How do you grip a surface where charged and oily side chains sit side by side? Covering the oily ones is favorable, but covering a charge strips away its water, and something has to pay for that. This is the problem posed by the strands and loops of our target, a LuxR family transcriptional regulator from Actinomycetes, or possibly one domain of it.

Here is the target: MEKFSVEAMARELRQRANAAPARRAAATMYGGHEHRLRQTVVALAAGTALGEHENPGEATVLVLHGRVQLHTAGASWDGRHGDLLIVPQARHSLEAIDDAVVLLTVAK

And here is our starting binder, a nanobody: EVQLLESGGGLVQPGGSLRLSCAASGFTDDSDSMSWVRQAPGKGPEWVSGINSIGRRTYYADSVQGRFTISRDNSKNTLYLQMNSLRAEDTAVYYCARDIYYINPKTLRVEDEVSRGQGTLVTVSS

Computed backbone of the complex, before any changes:
């Protein structure tokens, strides 16, 4: 039985993203090749994005810090601390409007 | 295959201006983020400016805010960096870059794919 603090990870990853040349950082909290579920904390400095793609299954984005926008071809949704964004089954991207951290959950 | 070709570098006096260009080919739409990264002699790479095609927003490092302007002409698939009020510390090789940060559909990992050109040298000296 294991417990992790996503808030502590979010603080660490913000610092890593701001120091990294790519201006982003991520850490897997749960998952691996034998699991159907992956949960990843992703830090995105302002202006970086998780690029346009389709998920292989279902996905959600929980905003842990900052402000993001989730874009599809016809719509955009804002996300702020505490918002849970339900990712559509379509091509989408996630943009950090200011320095942001999210918990990305993806299932096959 | 993504190809990126920078141009417009040269020798300029402090306070001067230059406009860098990056001709891009081999990618399919305007959704890709693009950026300028520079590397001064003996130092690691430093992100300078970025433009996000999806949100159509521009972003700048604190060190260049107010002096540099990034822009993109999607009809020519060309990225620009207008550099004004140049300083000696701006001396570097400037690269345009295309960064893709995506979810690998097999592993569900968040992964990078990064493309950069050969760079163009900017020297700011009296």
């Amino acid at each position: 039985m294991e417990k992790f603090s996503v808030e502590a990870m979010a603080r660490e990853l913000r610092q890593r993203a701001n120091a990294a040349p790519a201006r982003r950082a991520a850490a897997t909290m749960y998952g691996g090749h034998e699991h159907r579920l992956r949960q990843t904390v992703v830090a995105l400095a302002a202006g970086t994005a998780l690029g346009e793609h389709e998920n292989p299954g279902e996905a959600t984005v929980l905003v842990l810090h900052g402000r993001v926008q989730l874009h599809t071809a016809g719509a955009s949704w804002d996300g702020r601390h505490g918002d849970l964004l339900i990712v559509p089954q379509a091509r989408h991207s996630l943009e950090a409007i200011d320095d942001a951290v999210v918990l990305l959950t993806v299932a096959k | 295959e993504v190809q990126l070709l920078e141009s417009g570098g040269g020798l300029v006096q402090p306070g001067g201006s230059l406009r860098l260009s990056c001709a891009a080919s081999g990618f399919t739409d305007d959704s890709d983020s693009m950026s300028w990264v520079r590397q001064a002699p003996g130092k690691g790479p430093e992100w300078v400016s970025g433009i996000n095609s999806i949100g159509r927003r521009t972003y700048y490092a604190d060190s260049v805010q107010g002096r540099f302007t990034i822009s993109r002409d999607n009809s020519k698939n060309t990225l620009y960096l207008q550099m004004n009020s140049l300083r000696a510390e701006d001396t570097a090789v400037y690269y345009c870059a295309r960064d893709i940060y995506y979810i690998n559909p097999k592993t569900l990992r968040v992964e990078d794919e990064v493309s950069r050109g050969q760079g163009t040298l900017v020297t700011v000296s009296s």

Every structure and every effect on binding here is computed, not measured. Numbering runs sequentially along each chain, with no antibody scheme. Each mutant is built on the best binder so far, the baseline, and compared with it.

## Mutant 1: Tyr59 to His

We begin in CDR2 with Tyr59 to His, and predicted affinity decreases. The tyrosine lies against target Ala46 and Gly47 and hydrogen bonds to target Glu95. Histidine is shorter and may be unable to do both jobs, though the mutant has no reliable pose to check.

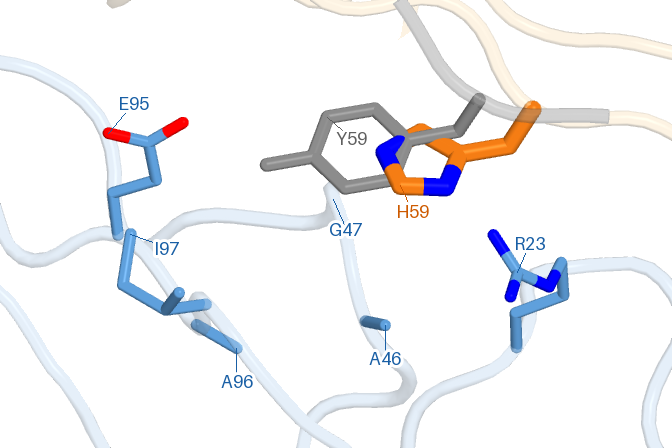
Tyr59 to His near target Ala46, Gly47 and Glu95, with the old side chain gray, the new one orange and target residues blue. Dashes in these pictures mark polar contacts in a single prediction; the description keeps to bonds found in a majority of the models.

## Mutant 2: Val110 to Leu

With Val110 to Leu, in CDR3, predicted affinity increases. Valine only grazes target Thr40, Val42, Leu50 and Leu104. Leucine, a carbon longer, settles against Val42 and Leu50 in that patch.

Elsewhere, binder Pro45 leaves target Pro21, binder Tyr101 leaves target Val42, and binder Thr107 loses a backbone hydrogen bond with target Arg38. The better hydrophobic fit apparently outweighs these losses, and we carry Leu110 forward.

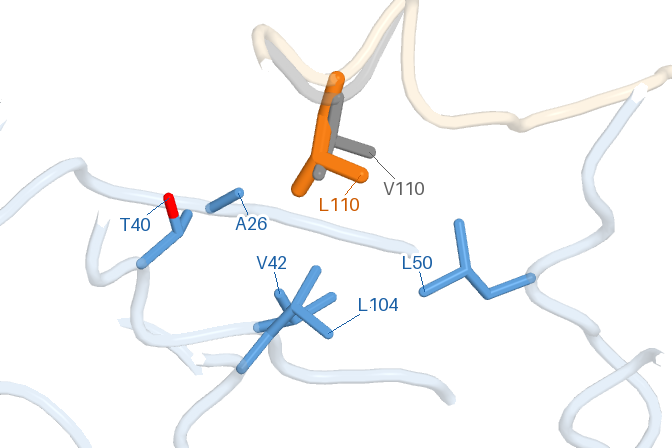
Val110 to Leu, with target Thr40, Val42, Leu50 and Leu104.

## Mutant 3: Ile103 to Leu, Leu108 to Lys

Now we pair Ile103 to Leu with Leu108 to Lys in CDR3. Predicted affinity decreases sharply, and the binder cannot be placed with confidence. In the baseline, Ile103 rests on target Leu104, while Leu108 nestles among target Arg38, Pro56, Val106 and Lys108. A lysine there would put positive charge beside positive neighbors. That is a plausible cause, but the altered branching at 103 could also matter.

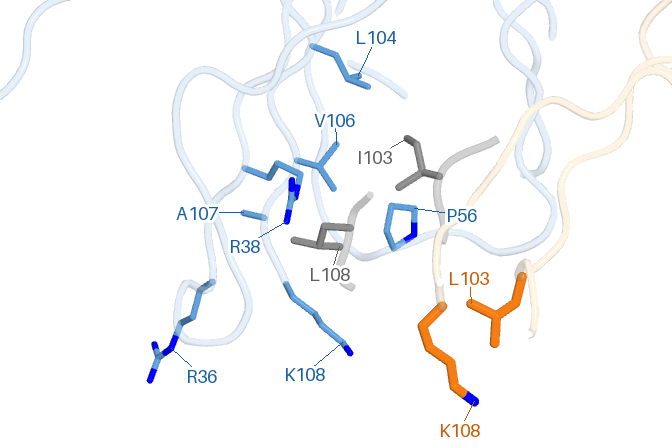
Ile103 to Leu and Leu108 to Lys, laid onto the baseline pose near target Arg38, Leu104 and Lys108.

## Mutant 4: Tyr101 to His, Tyr102 to Thr

Tyr101 to His with Tyr102 to Thr brings a large decrease in predicted affinity. These CDR3 neighbors have unequal roles. Tyr101 packs against target Arg24, Leu44 and Leu50, and its backbone hydrogen bonds to that of target Gly51. Tyr102 merely brushes target Leu50 and His53. Shrinking the ring at 101 is the natural suspect, but we have paired replacements and no dependable pose.

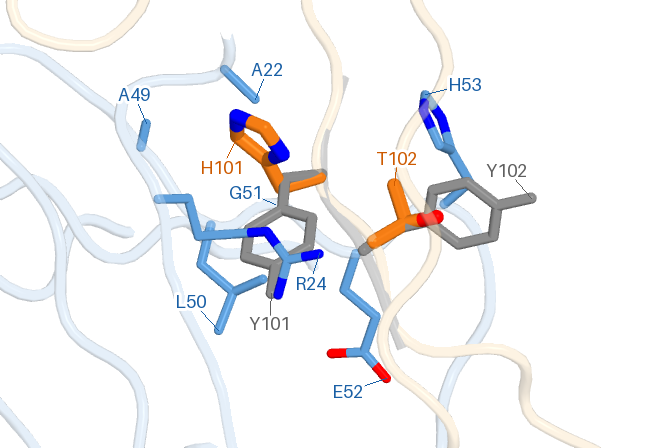
Tyr101 to His and Tyr102 to Thr, with target Arg24, Leu50, Gly51 and His53.

## Mutant 5: Tyr59 to Lys, Thr107 to Ser

When we combine Tyr59 to Lys with Thr107 to Ser, predicted affinity decreases steeply. You might expect lysine to pair with target Glu95, yet no convincing complex emerges. A flexible chain may be a poor substitute for a flat ring over target Ala46 and Gly47. Binder Thr107, in CDR3, hardly reaches target Arg38, though we cannot rule out its share.

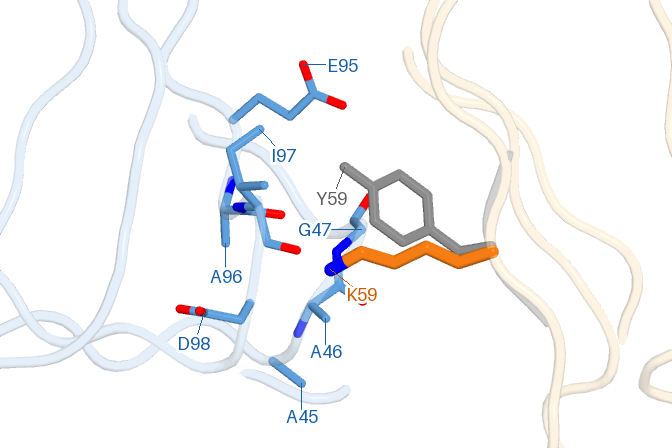
Tyr59 to Lys, laid onto the baseline pose near target Ala46, Gly47 and Glu95.

## Mutant 6: Tyr101 to Ser, Tyr102 to Asn

Next come Tyr101 to Ser and Tyr102 to Asn. Predicted affinity decreases greatly, and the pose is uncertain. Serine is probably too small and polar to cover target Leu44 and Leu50 as Tyr101 does. As in mutant 4, however, both rings go at once, so the result belongs to the pair.

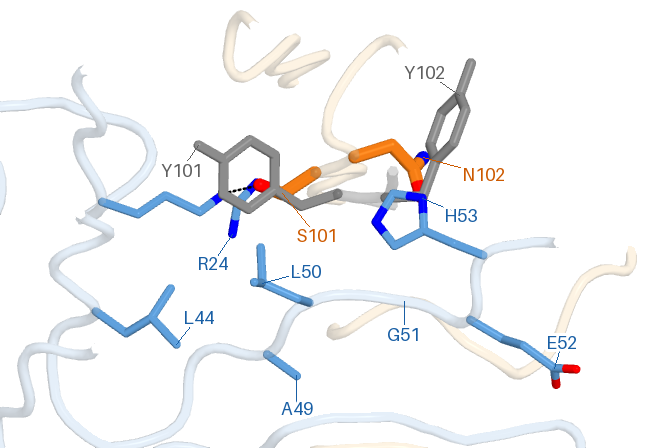
Tyr101 to Ser and Tyr102 to Asn, with target Arg24, Leu44 and Leu50.

## Mutant 7: Asn52 to Tyr, Tyr59 to Phe

In CDR2, Asn52 to Tyr plus Tyr59 to Phe decreases predicted affinity by a wide margin. Both original residues touch target Glu95. Phenylalanine lacks the hydroxyl that bonds to that carboxylate, and tyrosine at 52 may crowd it. Without a trustworthy pose, either explanation remains open.

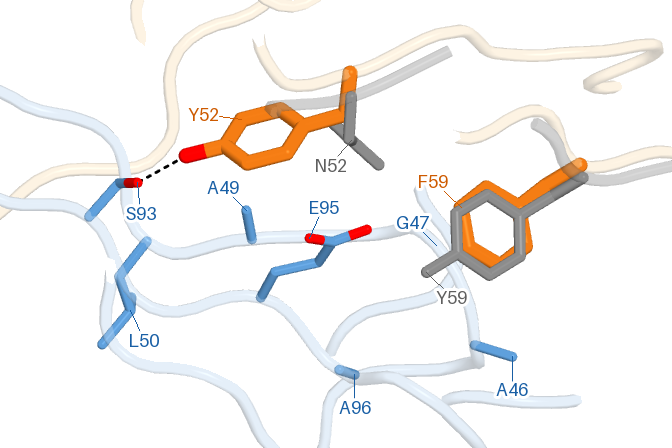
Asn52 to Tyr and Tyr59 to Phe, with target Ala46, Gly47 and Glu95.

## Mutant 8: Ser33 to Asn, Arg109 to Lys

Take Ser33 to Asn in CDR1 with Arg109 to Lys in CDR3, and predicted affinity increases. The serine only skims target Gly47 and Ala49, whereas the longer asparagine hydrogen bonds to that glycine's backbone. Meanwhile, the binder's arginine holds its charge close to target Arg38, and the lysine scarcely touches that residue. A new bond and reduced repulsion may both help. Both replacements join the baseline.

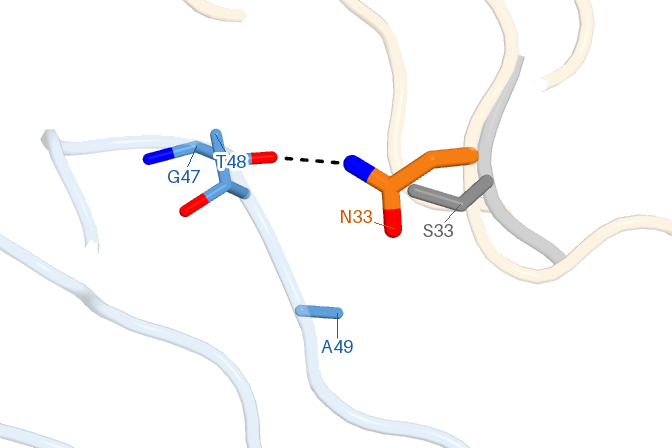
Ser33 to Asn, with target Gly47, Thr48 and Ala49.

## Mutant 9: Tyr59 to Leu, Lys109 to Met

For Tyr59 to Leu with Lys109 to Met, the decrease in predicted affinity is large, and no clear binding mode remains. Methionine removes a positive charge near target Arg38, which sounds harmless. But leucine offers neither a flat face for target Ala46 and Gly47 nor a donor for target Glu95, making it the likelier cause.

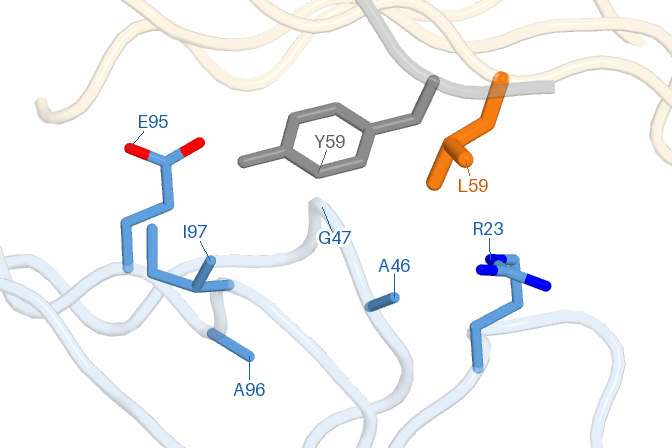
Tyr59 to Leu, with target Ala46, Gly47 and Glu95.

## Mutant 10: Tyr102 to Gln, Lys109 to Tyr

Here we make Tyr102 to Gln and Lys109 to Tyr, and predicted affinity decreases sharply. Both original residues are peripheral: the tyrosine grazes target Leu50, Gly51 and Glu52, and the lysine grazes target Arg38. Such light contacts do not explain the result, and the mutant's placement is too uncertain to help.

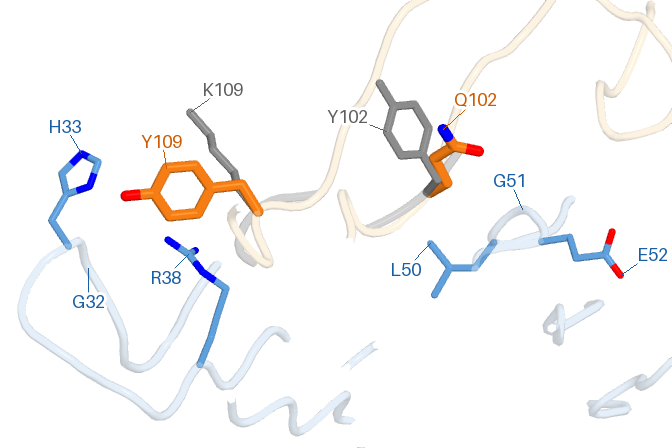
Tyr102 to Gln and Lys109 to Tyr, with target Arg38, Leu50, Gly51 and Glu52.

## Mutant 11: Asp32 to Thr, Lys106 to Trp

Asp32 to Thr and Lys106 to Trp together decrease predicted affinity greatly, leaving no reliable pose. Asp32, in CDR1, has no steady target partner, while Lys106, in CDR3, makes a backbone hydrogen bond with target Lys108. Either replacement might disturb a loop's shape, but the contacts give no clear answer.

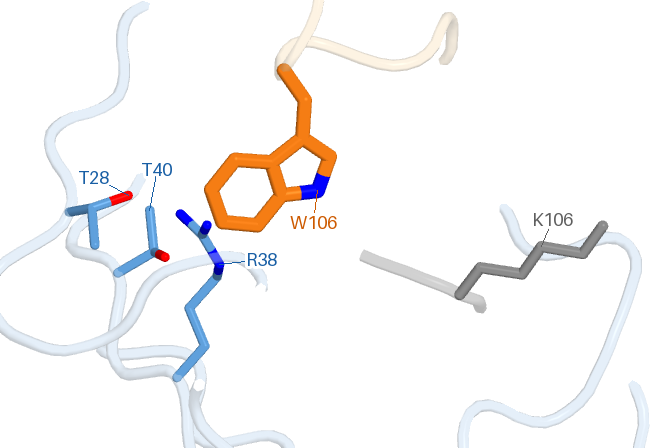
Lys106 to Trp, laid onto the baseline pose near target Thr28, Arg38 and Thr40.

## Mutant 12: Asn33 to His, Asn52 to Ser

With Asn33 to His and Asn52 to Ser, predicted affinity decreases. The new contacts look attractive: histidine lies against target Ala49 and Glu95, serine hydrogen bonds to that glutamate, and binder Leu108 gains contact with target Pro56. However, the bond to target Gly47 disappears, as does the salt bridge from binder Arg57 to target Glu95. The trade appears to cost more than it returns.

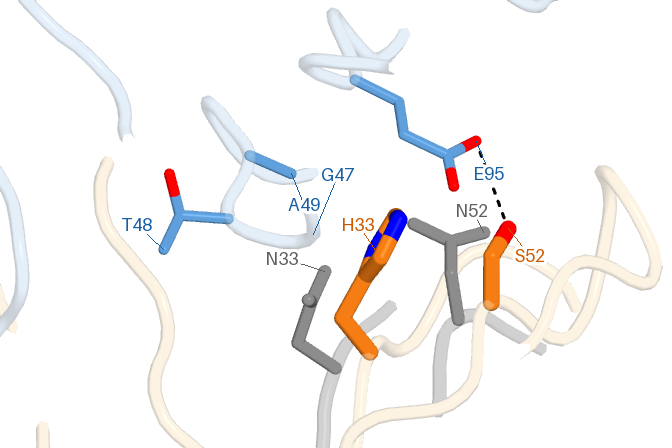
Asn33 to His and Asn52 to Ser, with target Gly47, Ala49 and Glu95.

## Mutant 13: Asn33 to Gln, Arg57 to Tyr

We turn to Asn33 to Gln with Arg57 to Tyr and find a steep decrease in predicted affinity. Arg57, in CDR2, hydrogen bonds to target Gln69, pairs with target Glu95 and leans on target Ile97. Tyrosine cannot supply that charge, and glutamine at 33 may overshoot target Gly47. With the pose unresolved, both explanations are inferences.

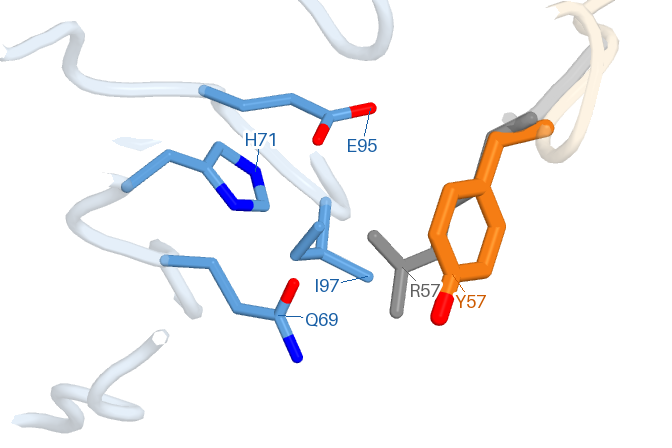
Arg57 to Tyr, laid onto the baseline pose near target Gln69, Glu95 and Ile97.

## Mutant 14: Lys109 to Arg

What about Lys109 to Arg alone? Predicted affinity decreases. Arginine again brings its charge close to target Arg38, and although binder Asn52 gains a hydrogen bond to target Glu95, the repulsion seems to dominate. In this background, the prediction favors lysine.

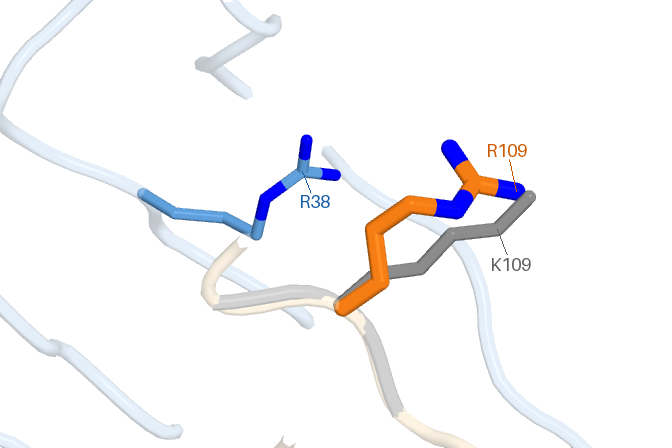
Lys109 to Arg, with target Arg38.

## Mutant 15: Leu108 to Gly

Leu108 to Gly produces a large decrease in predicted affinity. In this baseline, the leucine presses against target Arg38, Val106, Ala107 and Lys108, and makes a backbone hydrogen bond with that arginine. Glycine keeps only glancing contacts and loses the bond. This single replacement shows that the leucine matters, probably through packing and perhaps also by steadying the loop.

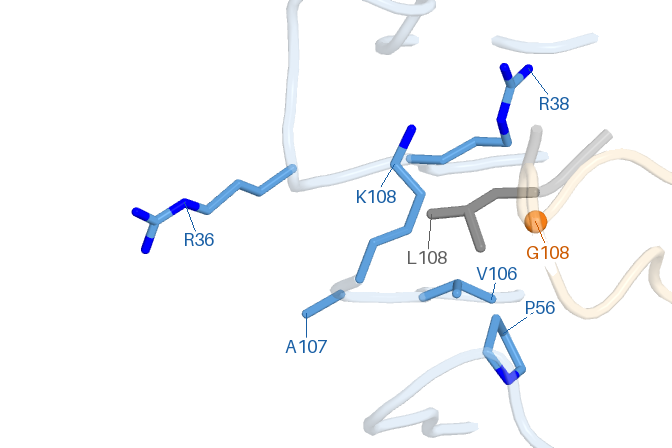
Leu108 to Gly, with target Arg38, Pro56, Val106 and Lys108.

## Mutant 16: Ile54 to Thr, Arg57 to Gln

After Ile54 to Thr and Arg57 to Gln, both in CDR2, predicted affinity decreases sharply and the complex is poorly defined. Threonine has less nonpolar surface to offer target His71, where the isoleucine rests. Glutamine can hydrogen bond but cannot form a salt bridge with target Glu95. Either loss could contribute.

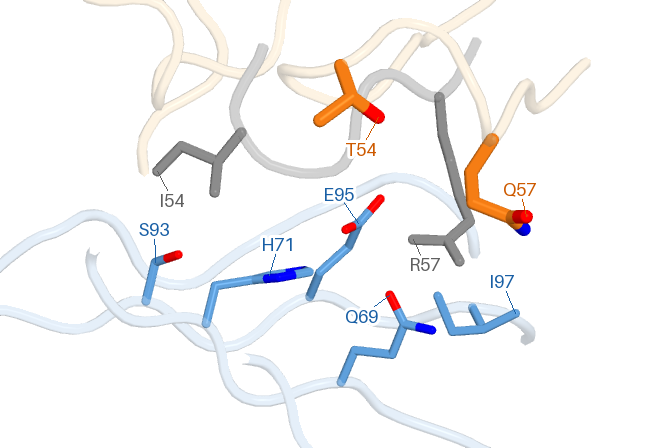
Ile54 to Thr and Arg57 to Gln, with target Gln69, His71 and Glu95.

## Mutant 17: Gly55 to Ser, Lys109 to Arg

We combine Gly55 to Ser with Lys109 to Arg, and predicted affinity increases. The CDR2 glycine hardly meets target His71 and Glu95, but serine hydrogen bonds to the glutamate. Binder Arg109 now packs against target Arg38, and binder Leu108 picks up target Pro56. Since the arginine alone lowers predicted affinity in mutant 14, the gain points to the serine, at least in this pairing. We keep both.

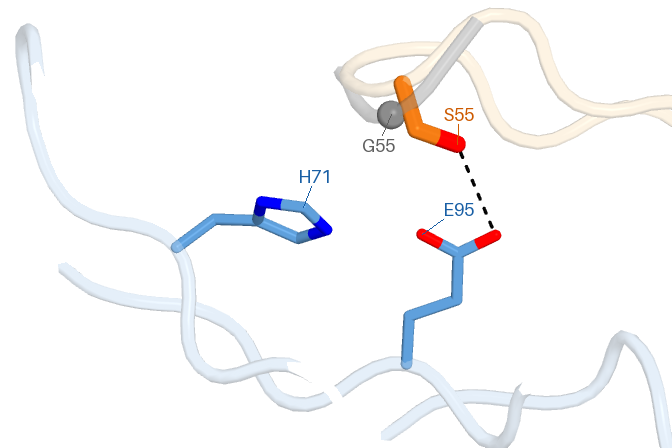
Gly55 to Ser, with target His71 and Glu95.

## What this target wants

Mutant 17 is our best design, with predicted affinity far above the start and a confidently modelled interface. It carries Ser33 to Asn, Gly55 to Ser and Val110 to Leu, with position 109 back at arginine.

Here is its sequence: EVQLLESGGGLVQPGGSLRLSCAASGFTDDSDNMSWVRQAPGKGPEWVSGINSISRRTYYADSVQGRFTISRDNSKNTLYLQMNSLRAEDTAVYYCARDIYYINPKTLRLEDEVSRGQGTLVTVSS

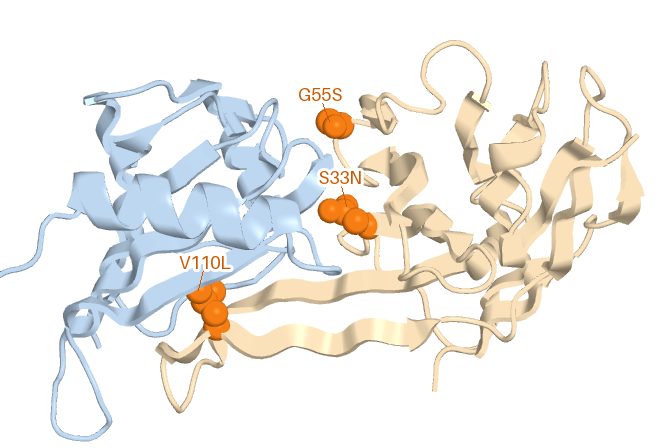
The whole final complex, with the target pale blue, the binder pale orange and side chains that differ from the start as orange spheres.

In CDR2, the predictions favor surrounding target Glu95 with a positive charge from Arg57, hydroxyls from Ser55 and Tyr59, and a compact Asn52, while Ile54 covers target His71. Every mutant that replaces Tyr59 has lower predicted affinity. In CDR1, the case for Asn33 is softer, since it never changes alone and its hydrogen bond is not among the final contacts.

In CDR3, they favor hydrophobic coverage: a large ring at 101 over target Leu44 and Leu50, isoleucine at 103 on target Leu104, leucine at 108 against target Pro56 and Val106, and leucine at 110 reaching target Val42. Binder Asp99 and Asp112 pair with target Arg24, and framework Trp47 rests on target Arg23, though no mutant tests them.

The predictions argue against stripping the side chain from binder position 108 and, less directly, against shrinking the CDR3 tyrosines or sacrificing the Arg57 salt bridge. Positive charge near target Arg38 calls for care, as its effect seems to depend on placement. What they reward is modest: keep the established contacts, and lengthen a side chain slightly where it falls just short of a suitable partner.